# Side-chain replacements in a minibinder against a DUF397 protein

The target was a DUF397 domain-containing protein from Actinomycetes.

Target sequence: MPETKPADLDLTHAEWRKSRRSGSGGNCVEVAAVSGFVAVRDSKNPDGPKLVFSAREWAAFTAGVKAGEFDLA

Starting binder sequence: SHLIVLHGVNSAAARLVYVIAVALMALGDEEAERLPREVRREAAKLASKSRKEQERIAERVREKTRGYLRRKFGRPGEFSRFLYRVLQ

The two are predicted to dock like this:
């Protein structure tokens, strides 16, 4: 059977967890792991667009953030 | 709802676009105006583009967001610490 494509993910029963951000207290990012993918959404717009990573891409993304690879100034 | 497939492993340029997309989503403030939507649109293109085209997209995203992100994260390390907290 074909492997599930990220664009075809069914997030209906996803278990969203809320993350905390510094500085304000308004918006949060929520993250869910489904079928070997990670989805990210704005908690104030749960029906809005979701960013979808493979598990491998998510791991590389978070490792780079922790290492400071993306500092802007 | 729309799913935007992100592609960050095969180039630093793609990872930068994803980092900015997540940061704009997490900030969610009105000052950003249309930037979150515009960056998500650019991120959605990455999976179908060559590495060279991904680099051009990343440069465009960097240019579009530079002023805003420098206002929000003006000190060294502030952007990385914000993102680290978001991912906790």
């Amino acid at each position: 059977m074909p492997e599930t494509k990220p664009a075809d993910l069914d997030l209906t029963h996803a278990e969203w967890r809320k993350s905390r951000r510094s500085g304000s207290g308004g918006n949060c990012v929520e993250v869910a792991a489904v079928s070997g993918f990670v989805a990210v959404r704005d908690s104030k717009n749960p029906d809005g667009p979701k960013l979808v990573f493979s598990a491998r891409e998510w791991a590389a993304f978070t490792a780079g953030v922790k290492a400071g690879e993306f500092d802007l100034a | 709802s729309h799913l935007i497939v992100l592609h960050g492993v095969n180039s630093a340029a793609a990872r930068l676009v994803y980092v900015i997309a997540v940061a704009l989503m997490a900030l969610g403030d009105e000052e950003a105006e249309r930037l979150p939507r515009e960056v998500r649109r650019e991120a959605a293109k990455l999976a179908s583009k060559s590495r060279k085209e991904q680099e051009r997209i990343a440069e465009r995203v960097r240019e579009k967001t530079r002023g805003y992100l420098r206002r929000k994260f003006g000190r060294p390390g502030e952007f990385s610490r914000f993102l680290y907290r978001v991912l906790q």

Every structure and every verdict on binding below came from computation rather than experimental measurement.

## 1. Leu69Lys and Leu87Tyr

With Leu69Lys and Leu87Tyr swapped in, the binder ended up much weaker in prediction than the starting design, which remained the incumbent. Leu69, in its third helix, had rested on target Leu72, while Leu87, in its fourth, had nestled among target Trp58, Phe61, Thr62 and Val65. The variant could not be placed reliably on the target. A charge beside a nonpolar side chain, or a bulky ring in a site fitted to leucine, could each have been responsible.

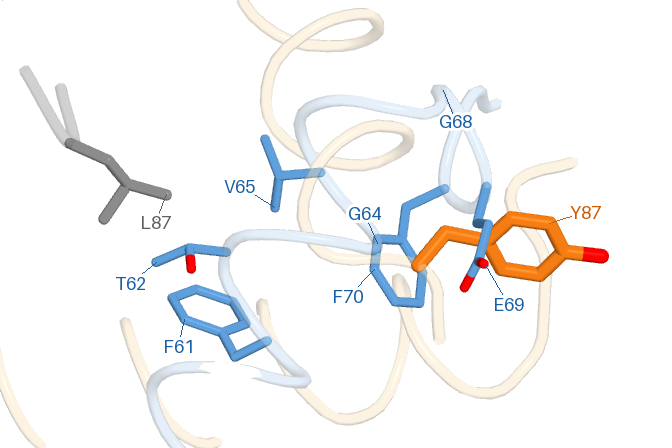
Leu87Tyr overlaid on the incumbent's pose near target Phe61, Thr62 and Val65, with the old side chain gray, the new one orange and target residues blue. Each close-up shows one of several predicted models, with close polar atoms joined by dashes; the text follows the consensus of the predictions, so the two can differ.

## 2. Leu3Thr and Phe82Gly

Against the incumbent, Leu3Thr with Phe82Gly lost on predicted binding and gave no dependable complex. Leu3, on the binder's strand, had touched target Ala7, Leu9, Lys50 and Val52, and Phe82, in the fourth helix, had lain against target Arg21. Threonine offers less nonpolar surface, while glycine removes the ring and tends to loosen helices, so either could have contributed.

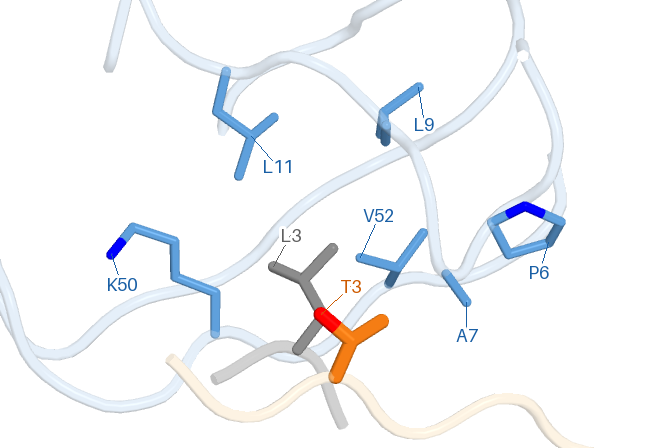
Leu3Thr with target Ala7, Leu9, Lys50 and Val52.

## 3. Phe79Val and Phe82Tyr

When the binder underwent Phe79Val and Phe82Tyr, its complex was expected to form less readily, and its placement became uncertain. In the fourth helix, Phe79 had covered target Phe70 and Leu72, and Phe82 had met target Arg21. Valine, shorter and less suited to a helix, may have left the hydrophobic pair exposed, although its effect was not separated from that of the tyrosine.

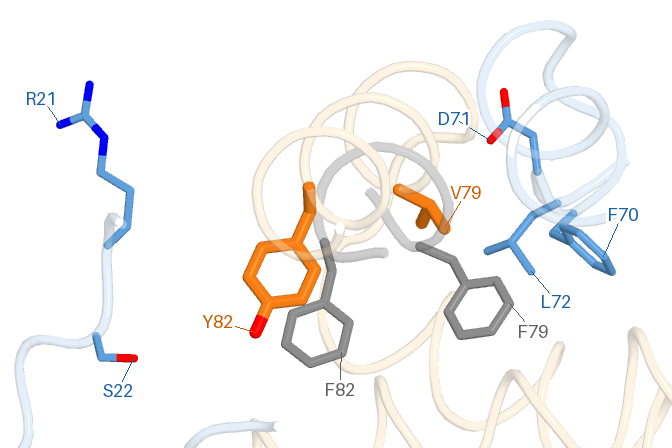
Phe79Val and Phe82Tyr with target Arg21, Phe70 and Leu72.

## 4. Val19Ala and Arg40Leu

Swapping in Val19Ala and Arg40Leu gave a much stronger predicted binder, which became the incumbent. Both positions kept their partners: Ala19, in the first helix, faced target Phe61 and Phe70, and Leu40, in the second, faced target Pro49 and Leu51. Binder Leu3 lost touch with target Ala7, and binder Met25 with target Val40.

The gain therefore seemed to reflect a better match to existing neighbours. Alanine favors helices and may have fitted more easily against the aromatic rings, while leucine removed a charge from a nonpolar patch. Neither replacement was tested alone.

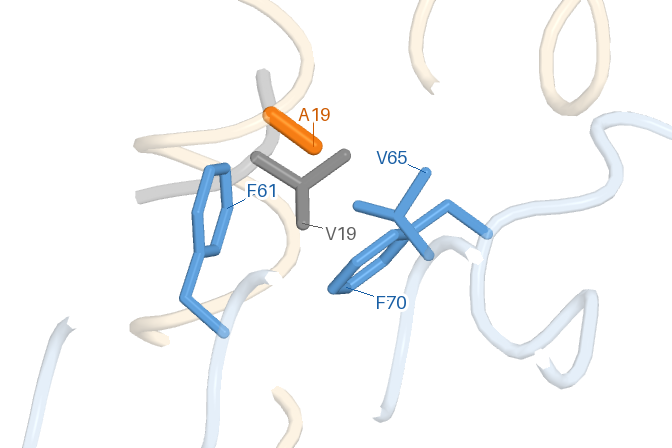
Val19Ala with target Phe61, Val65 and Phe70.

## 5. Phe82Asp

Set against the new incumbent, Phe82Asp lost on computed binding. The phenylalanine had only grazed target Arg21, whereas aspartate lay against it and formed a salt bridge. Nearby, binder Arg85 was no longer close to the like charge of that arginine, but binder Val86 lost its backbone hydrogen bond to target Ser19. That loss, or aspartate's poor fit to a helix, may have outweighed the improved charge pairing.

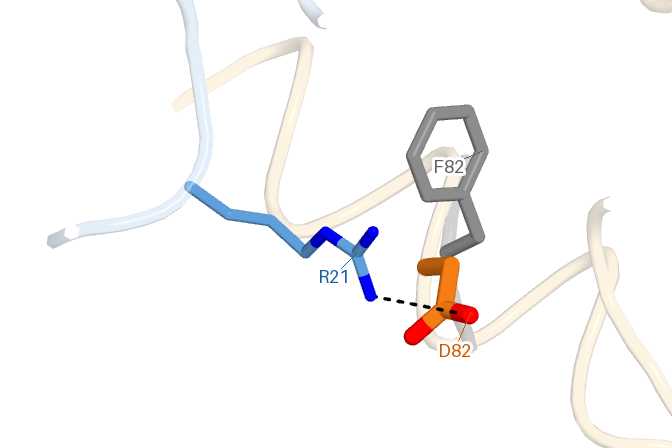
Phe82Asp with target Arg21.

## 6. Leu6Gln

After Leu6Gln, the complex was predicted to form about as readily as before, and the incumbent stayed. In the loop following the binder's strand, either residue made a backbone hydrogen bond with target Val52 and leaned on target Phe53. The backbone bond needs no particular side chain, and glutamine's methylene groups probably supplied enough packing.

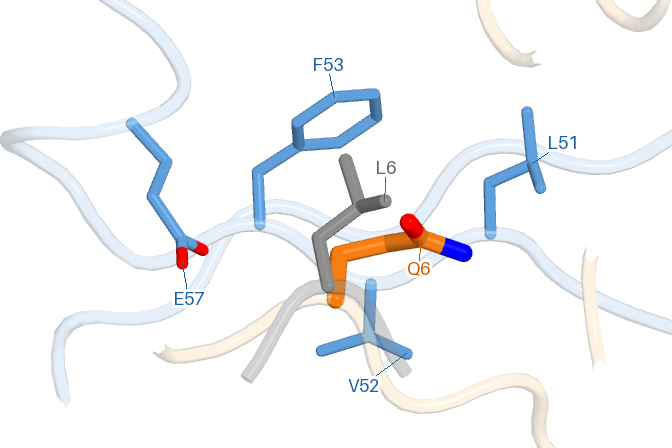
Leu6Gln with target Val52 and Phe53.

## 7. Leu27Asp and Leu83Met

With Leu27Asp and Leu83Met in place, the modelled binder ended up far weaker and had no trustworthy position on the target. Leu27, ending the first helix, had brushed target Asn27, and Leu83, in the fourth, had sat against target Val65. Aspartate may have disturbed the helix end, or methionine may have fitted poorly, but these modest contacts did not explain so large a loss.

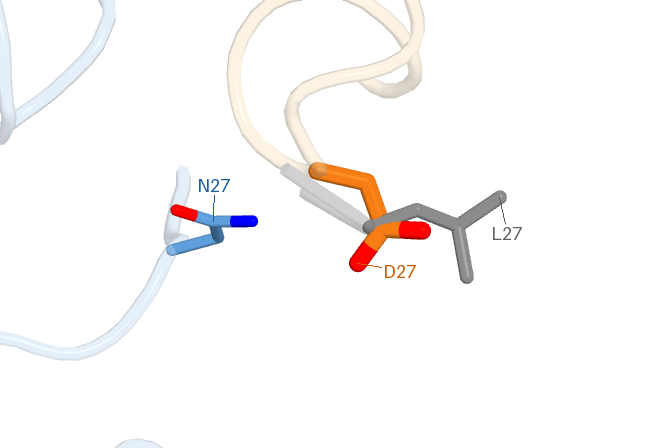
Leu27Asp with target Asn27.

## 8. Val22Ile

Against the incumbent, Val22Ile won on predicted binding and was carried forward. Valine at this first-helix position had contacted target Phe61, and isoleucine kept that contact while also reaching target Leu51. The extra carbon probably filled spare room in the target's hydrophobic surface. The gain came despite the loss of a hydrogen bond between binder Ser80 and target Asp71.

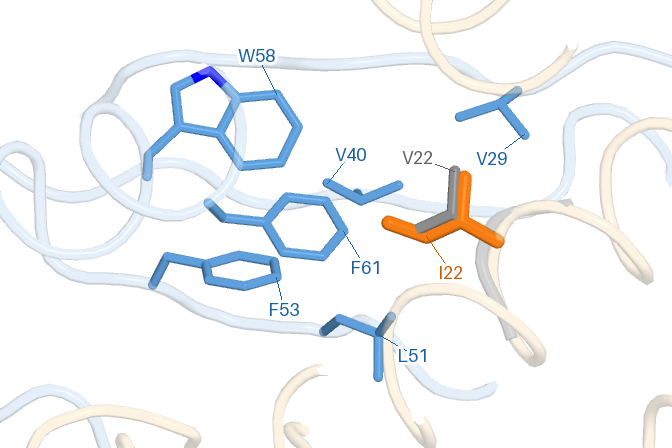
Val22Ile with target Val40, Leu51 and Phe61.

## 9. Ile22Leu and Met25Val

Once the binder underwent Ile22Leu and Met25Val, its complex was expected to form far less readily. Leu22 still met target Leu51 and Phe61. One turn along the helix, Met25 had spanned target Asp42 and Leu51, but valine reached only Asp42. Binder His7 and Gly28 also lost their contacts with target Glu57 and Asn27, respectively, and gains at binder Leu3, Ile4 and Ser80 did not compensate. Shortened reach at position 25 was a plausible cause, though leucine's different shape could also have mattered.

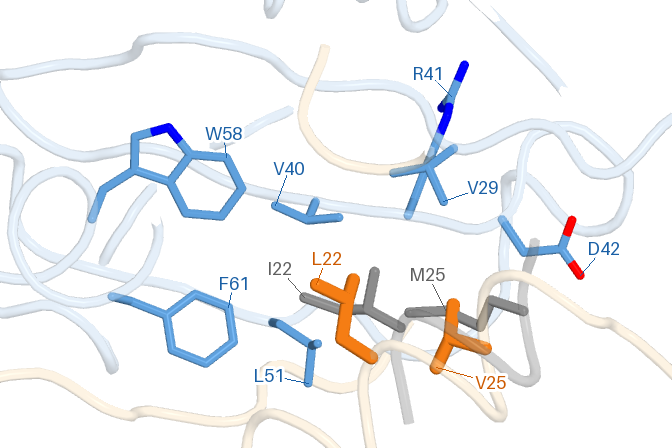
Ile22Leu and Met25Val with target Asp42, Leu51 and Phe61.

## 10. Tyr18Pro and Pro36Lys

Swapping in Tyr18Pro and Pro36Lys produced a stronger predicted binder, and both were kept in the new incumbent. Pro18, in the first helix, preserved tyrosine's packing against target Phe53 and Phe61. In the second helix, Pro36 had made no lasting target contact, whereas lysine formed a salt bridge with target Asp42.

Binder Leu3 and Ile22 also gained contacts with target Leu9 and Val40, respectively. A backbone hydrogen bond appeared from binder Met25 to target Lys44, while that from binder Gly28 to target Asn27 disappeared. The charge pair, the removal of a proline from the second helix and the more compact residue 18 could all have helped.

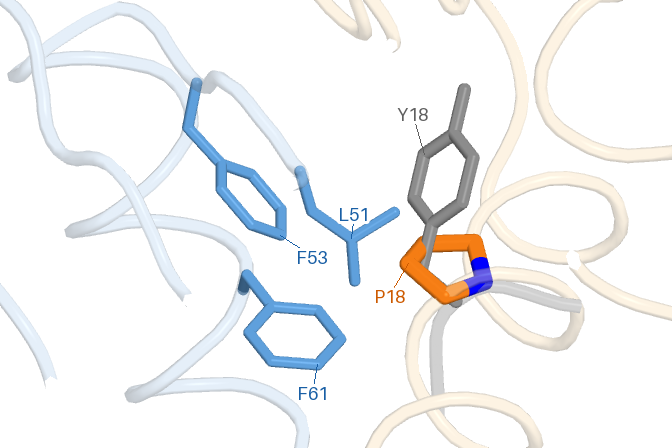
Tyr18Pro with target Leu51, Phe53 and Phe61.

## 11. Leu69Phe and Tyr84Val

Compared with the incumbent, Leu69Phe with Tyr84Val roughly tied on predicted binding and was not retained. Phe69 kept leucine's contact with target Leu72. In the fourth helix, Tyr84 had touched target Val65 and Lys66, and valine kept only Val65. Changes elsewhere may have cancelled out: binder Leu16 and Leu83 gained packing, while Leu3, Ser80 and Leu87 gave up contacts.

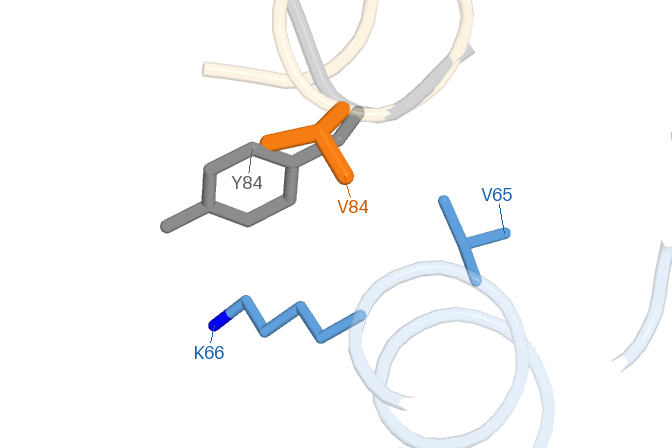
Tyr84Val with target Val65 and Lys66.

## 12. Ile22Lys and Leu83Met

Following Ile22Lys and Leu83Met, the complex was predicted to form much less readily, and no reliable arrangement emerged. Binder Ile22 had sat among target Val40, Leu51 and Phe61, where burying a charge would probably be costly. However, binder Leu83 had packed against target Val65, and its change to methionine also featured in design 7, so the lysine could not take sole blame.

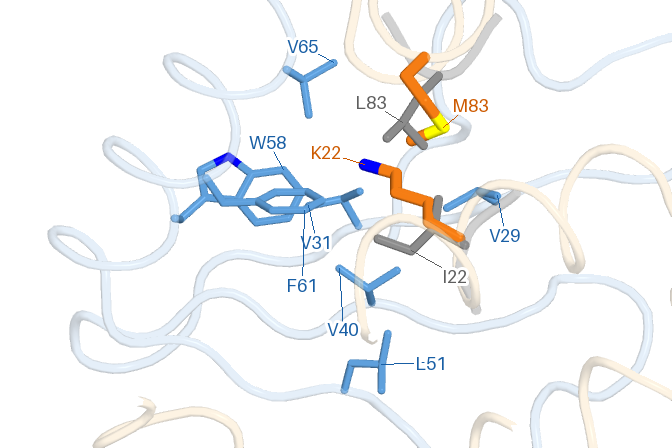
Ile22Lys and Leu83Met with target Val40, Leu51, Phe61 and Val65.

## 13. His7Asp and Arg62Leu

With His7Asp and Arg62Leu swapped in, the design was predicted to bind much like the incumbent, which stayed. His7, in the loop after the binder's strand, had hydrogen-bonded to target Glu57, and aspartate put a like charge there instead. Position 62, in the third helix, only skimmed target Leu72 with either side chain. Binder Phe82 picked up target Gly23, while binder Leu40 and Leu87 slipped off target Leu51 and Trp58, respectively, with no clear net effect.

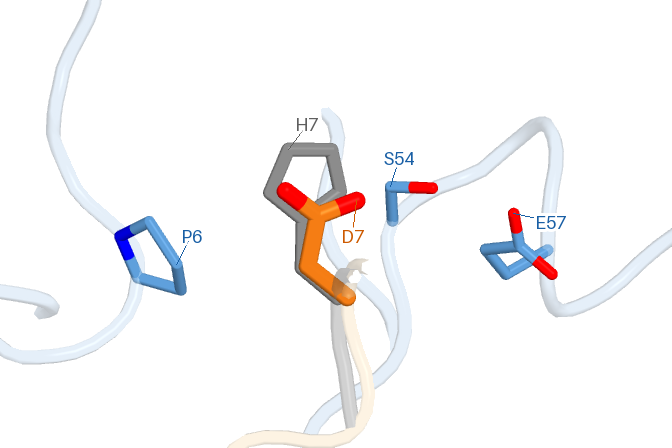
His7Asp with target Pro6, Ser54 and Glu57.

## 14. His7Asp

Against the incumbent, His7Asp alone tied on computed binding and was left out. The hydrogen bond to target Glu57 again gave way to neighbouring negative charges, which water may have screened at this loop position. The result also suggested that Arg62Leu had not been masking a penalty in design 13.

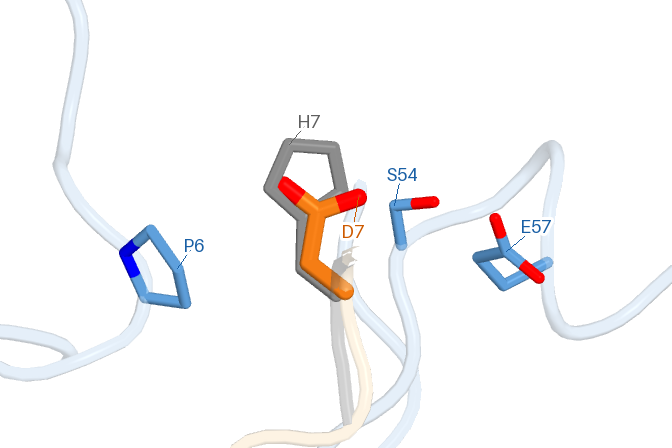
His7Asp as a single replacement, with target Pro6, Ser54 and Glu57.

## 15. Leu27Ala and Ser80Thr

When the binder underwent Leu27Ala and Ser80Thr, its complex was expected to form about as readily, and neither was adopted. Ala27, like leucine, made only glancing contact with target Asn27. Ser80, in the fourth helix, had touched target Gly68 and hydrogen-bonded to the backbone of target Asp71. Threonine lost the former contact but still bonded to Asp71, consistent with its retained hydroxyl.

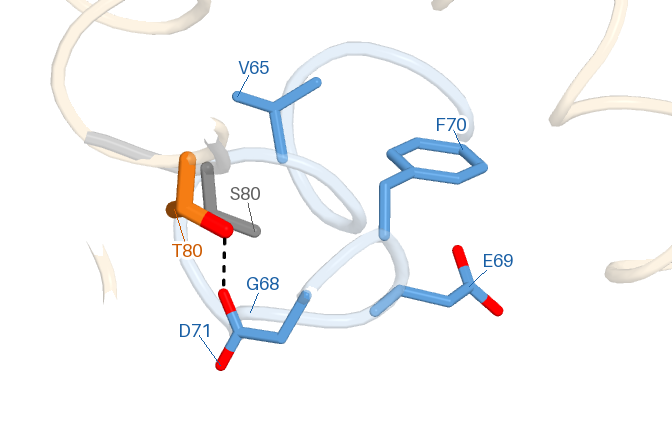
Ser80Thr with target Gly68 and Asp71.

## 16. His7Asp and Met25Lys

Swapping in His7Asp and Met25Lys left a weaker predicted binder. Asp7 again lay near target Glu57. Lys25 kept methionine's contacts with target Val29 and Asp42 and bonded to the backbone of target Pro49, but lost the packing on target Leu51 and the backbone bond to target Lys44. Among other shifts, the salt bridge from binder Glu33 to target Lys44 broke, and one formed from binder Arg15 to target Glu57.

Because His7Asp alone had been neutral, Met25Lys was the likely cause. As with valine in design 9, poorer predicted binding accompanied the loss of this position's contact with target Leu51.

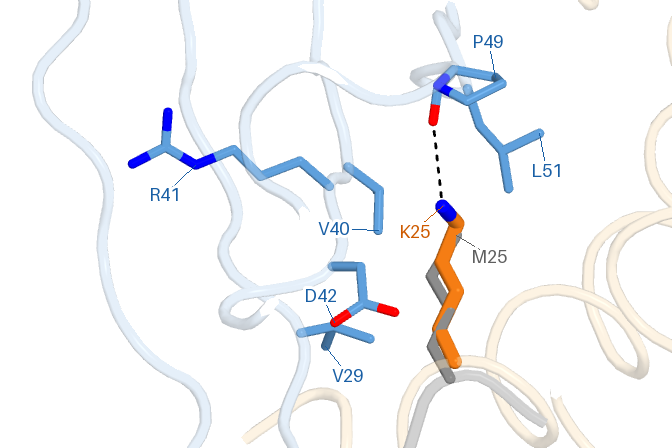
Met25Lys with target Val29, Asp42, Pro49 and Leu51.

## 17. His2Glu

Set against the incumbent, His2Glu tied on predicted binding and was not carried forward. This strand position kept its backbone hydrogen bond with target Lys50, and glutamate added a contact with target Pro49. The position seemed to contribute mainly through its backbone.

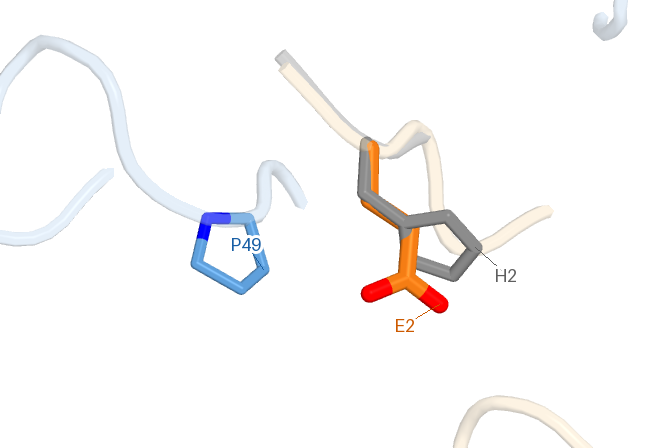
His2Glu with target Pro49.

## 18. His2Glu and Tyr84Ala

After His2Glu and Tyr84Ala, the complex was computed to form about as readily, leaving the incumbent unchanged. Glu2 behaved as in design 17. Binder Tyr84 had lain across target Val65 and Lys66, whereas alanine scarcely reached Val65. Together with design 11, this suggested that the tyrosine ring added little.

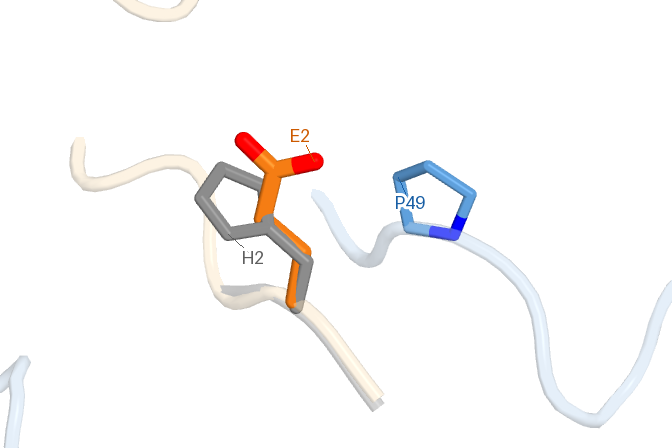
His2Glu, from the design also carrying Tyr84Ala, with target Pro49.

## The best design and what the predictions favored

Design 10 was the best overall. It carried Tyr18Pro, Val19Ala, Val22Ile, Pro36Lys and Arg40Leu, had a confidently modelled interface, and was predicted to bind far better than the start.

Final binder sequence: SHLIVLHGVNSAAARLVPAIAIALMALGDEEAERLKREVLREAAKLASKSRKEQERIAERVREKTRGYLRRKFGRPGEFSRFLYRVLQ

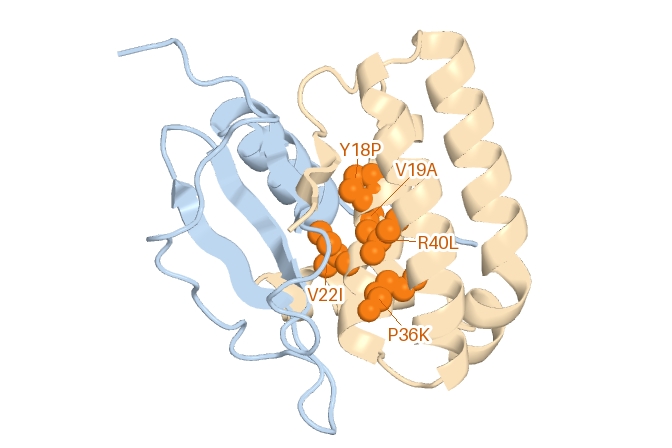
The final complex, with the target pale blue, the binder pale orange and side chains that differ from the start as orange spheres.

The predictions favored a binder that paired its strand with the backbone of target Lys50 and Val52 and covered target Leu51, Phe53, Phe61 and Phe70 with well-sized nonpolar side chains. The clearest preferences were isoleucine at binder position 22 and methionine at 25. Small Ala19 with nonpolar Leu40 was favored as a pair, as was compact Pro18 with Lys36, the latter opposite target Asp42. Hydrophobic residues at binder positions 3, 69, 79, 83 and 87 appeared worth keeping, although that evidence came only from paired replacements. Positions 2, 6, 7, 62, 80 and 84 tolerated the changes tried.

The predictions argued against lysine at binder position 25 and against aspartate at 82, even though each made a new polar contact. Less directly, they disfavored lysine at 22 or 69, aspartate at 27, smaller side chains at 3, 25 or 79, methionine at 83 and tyrosine at 87.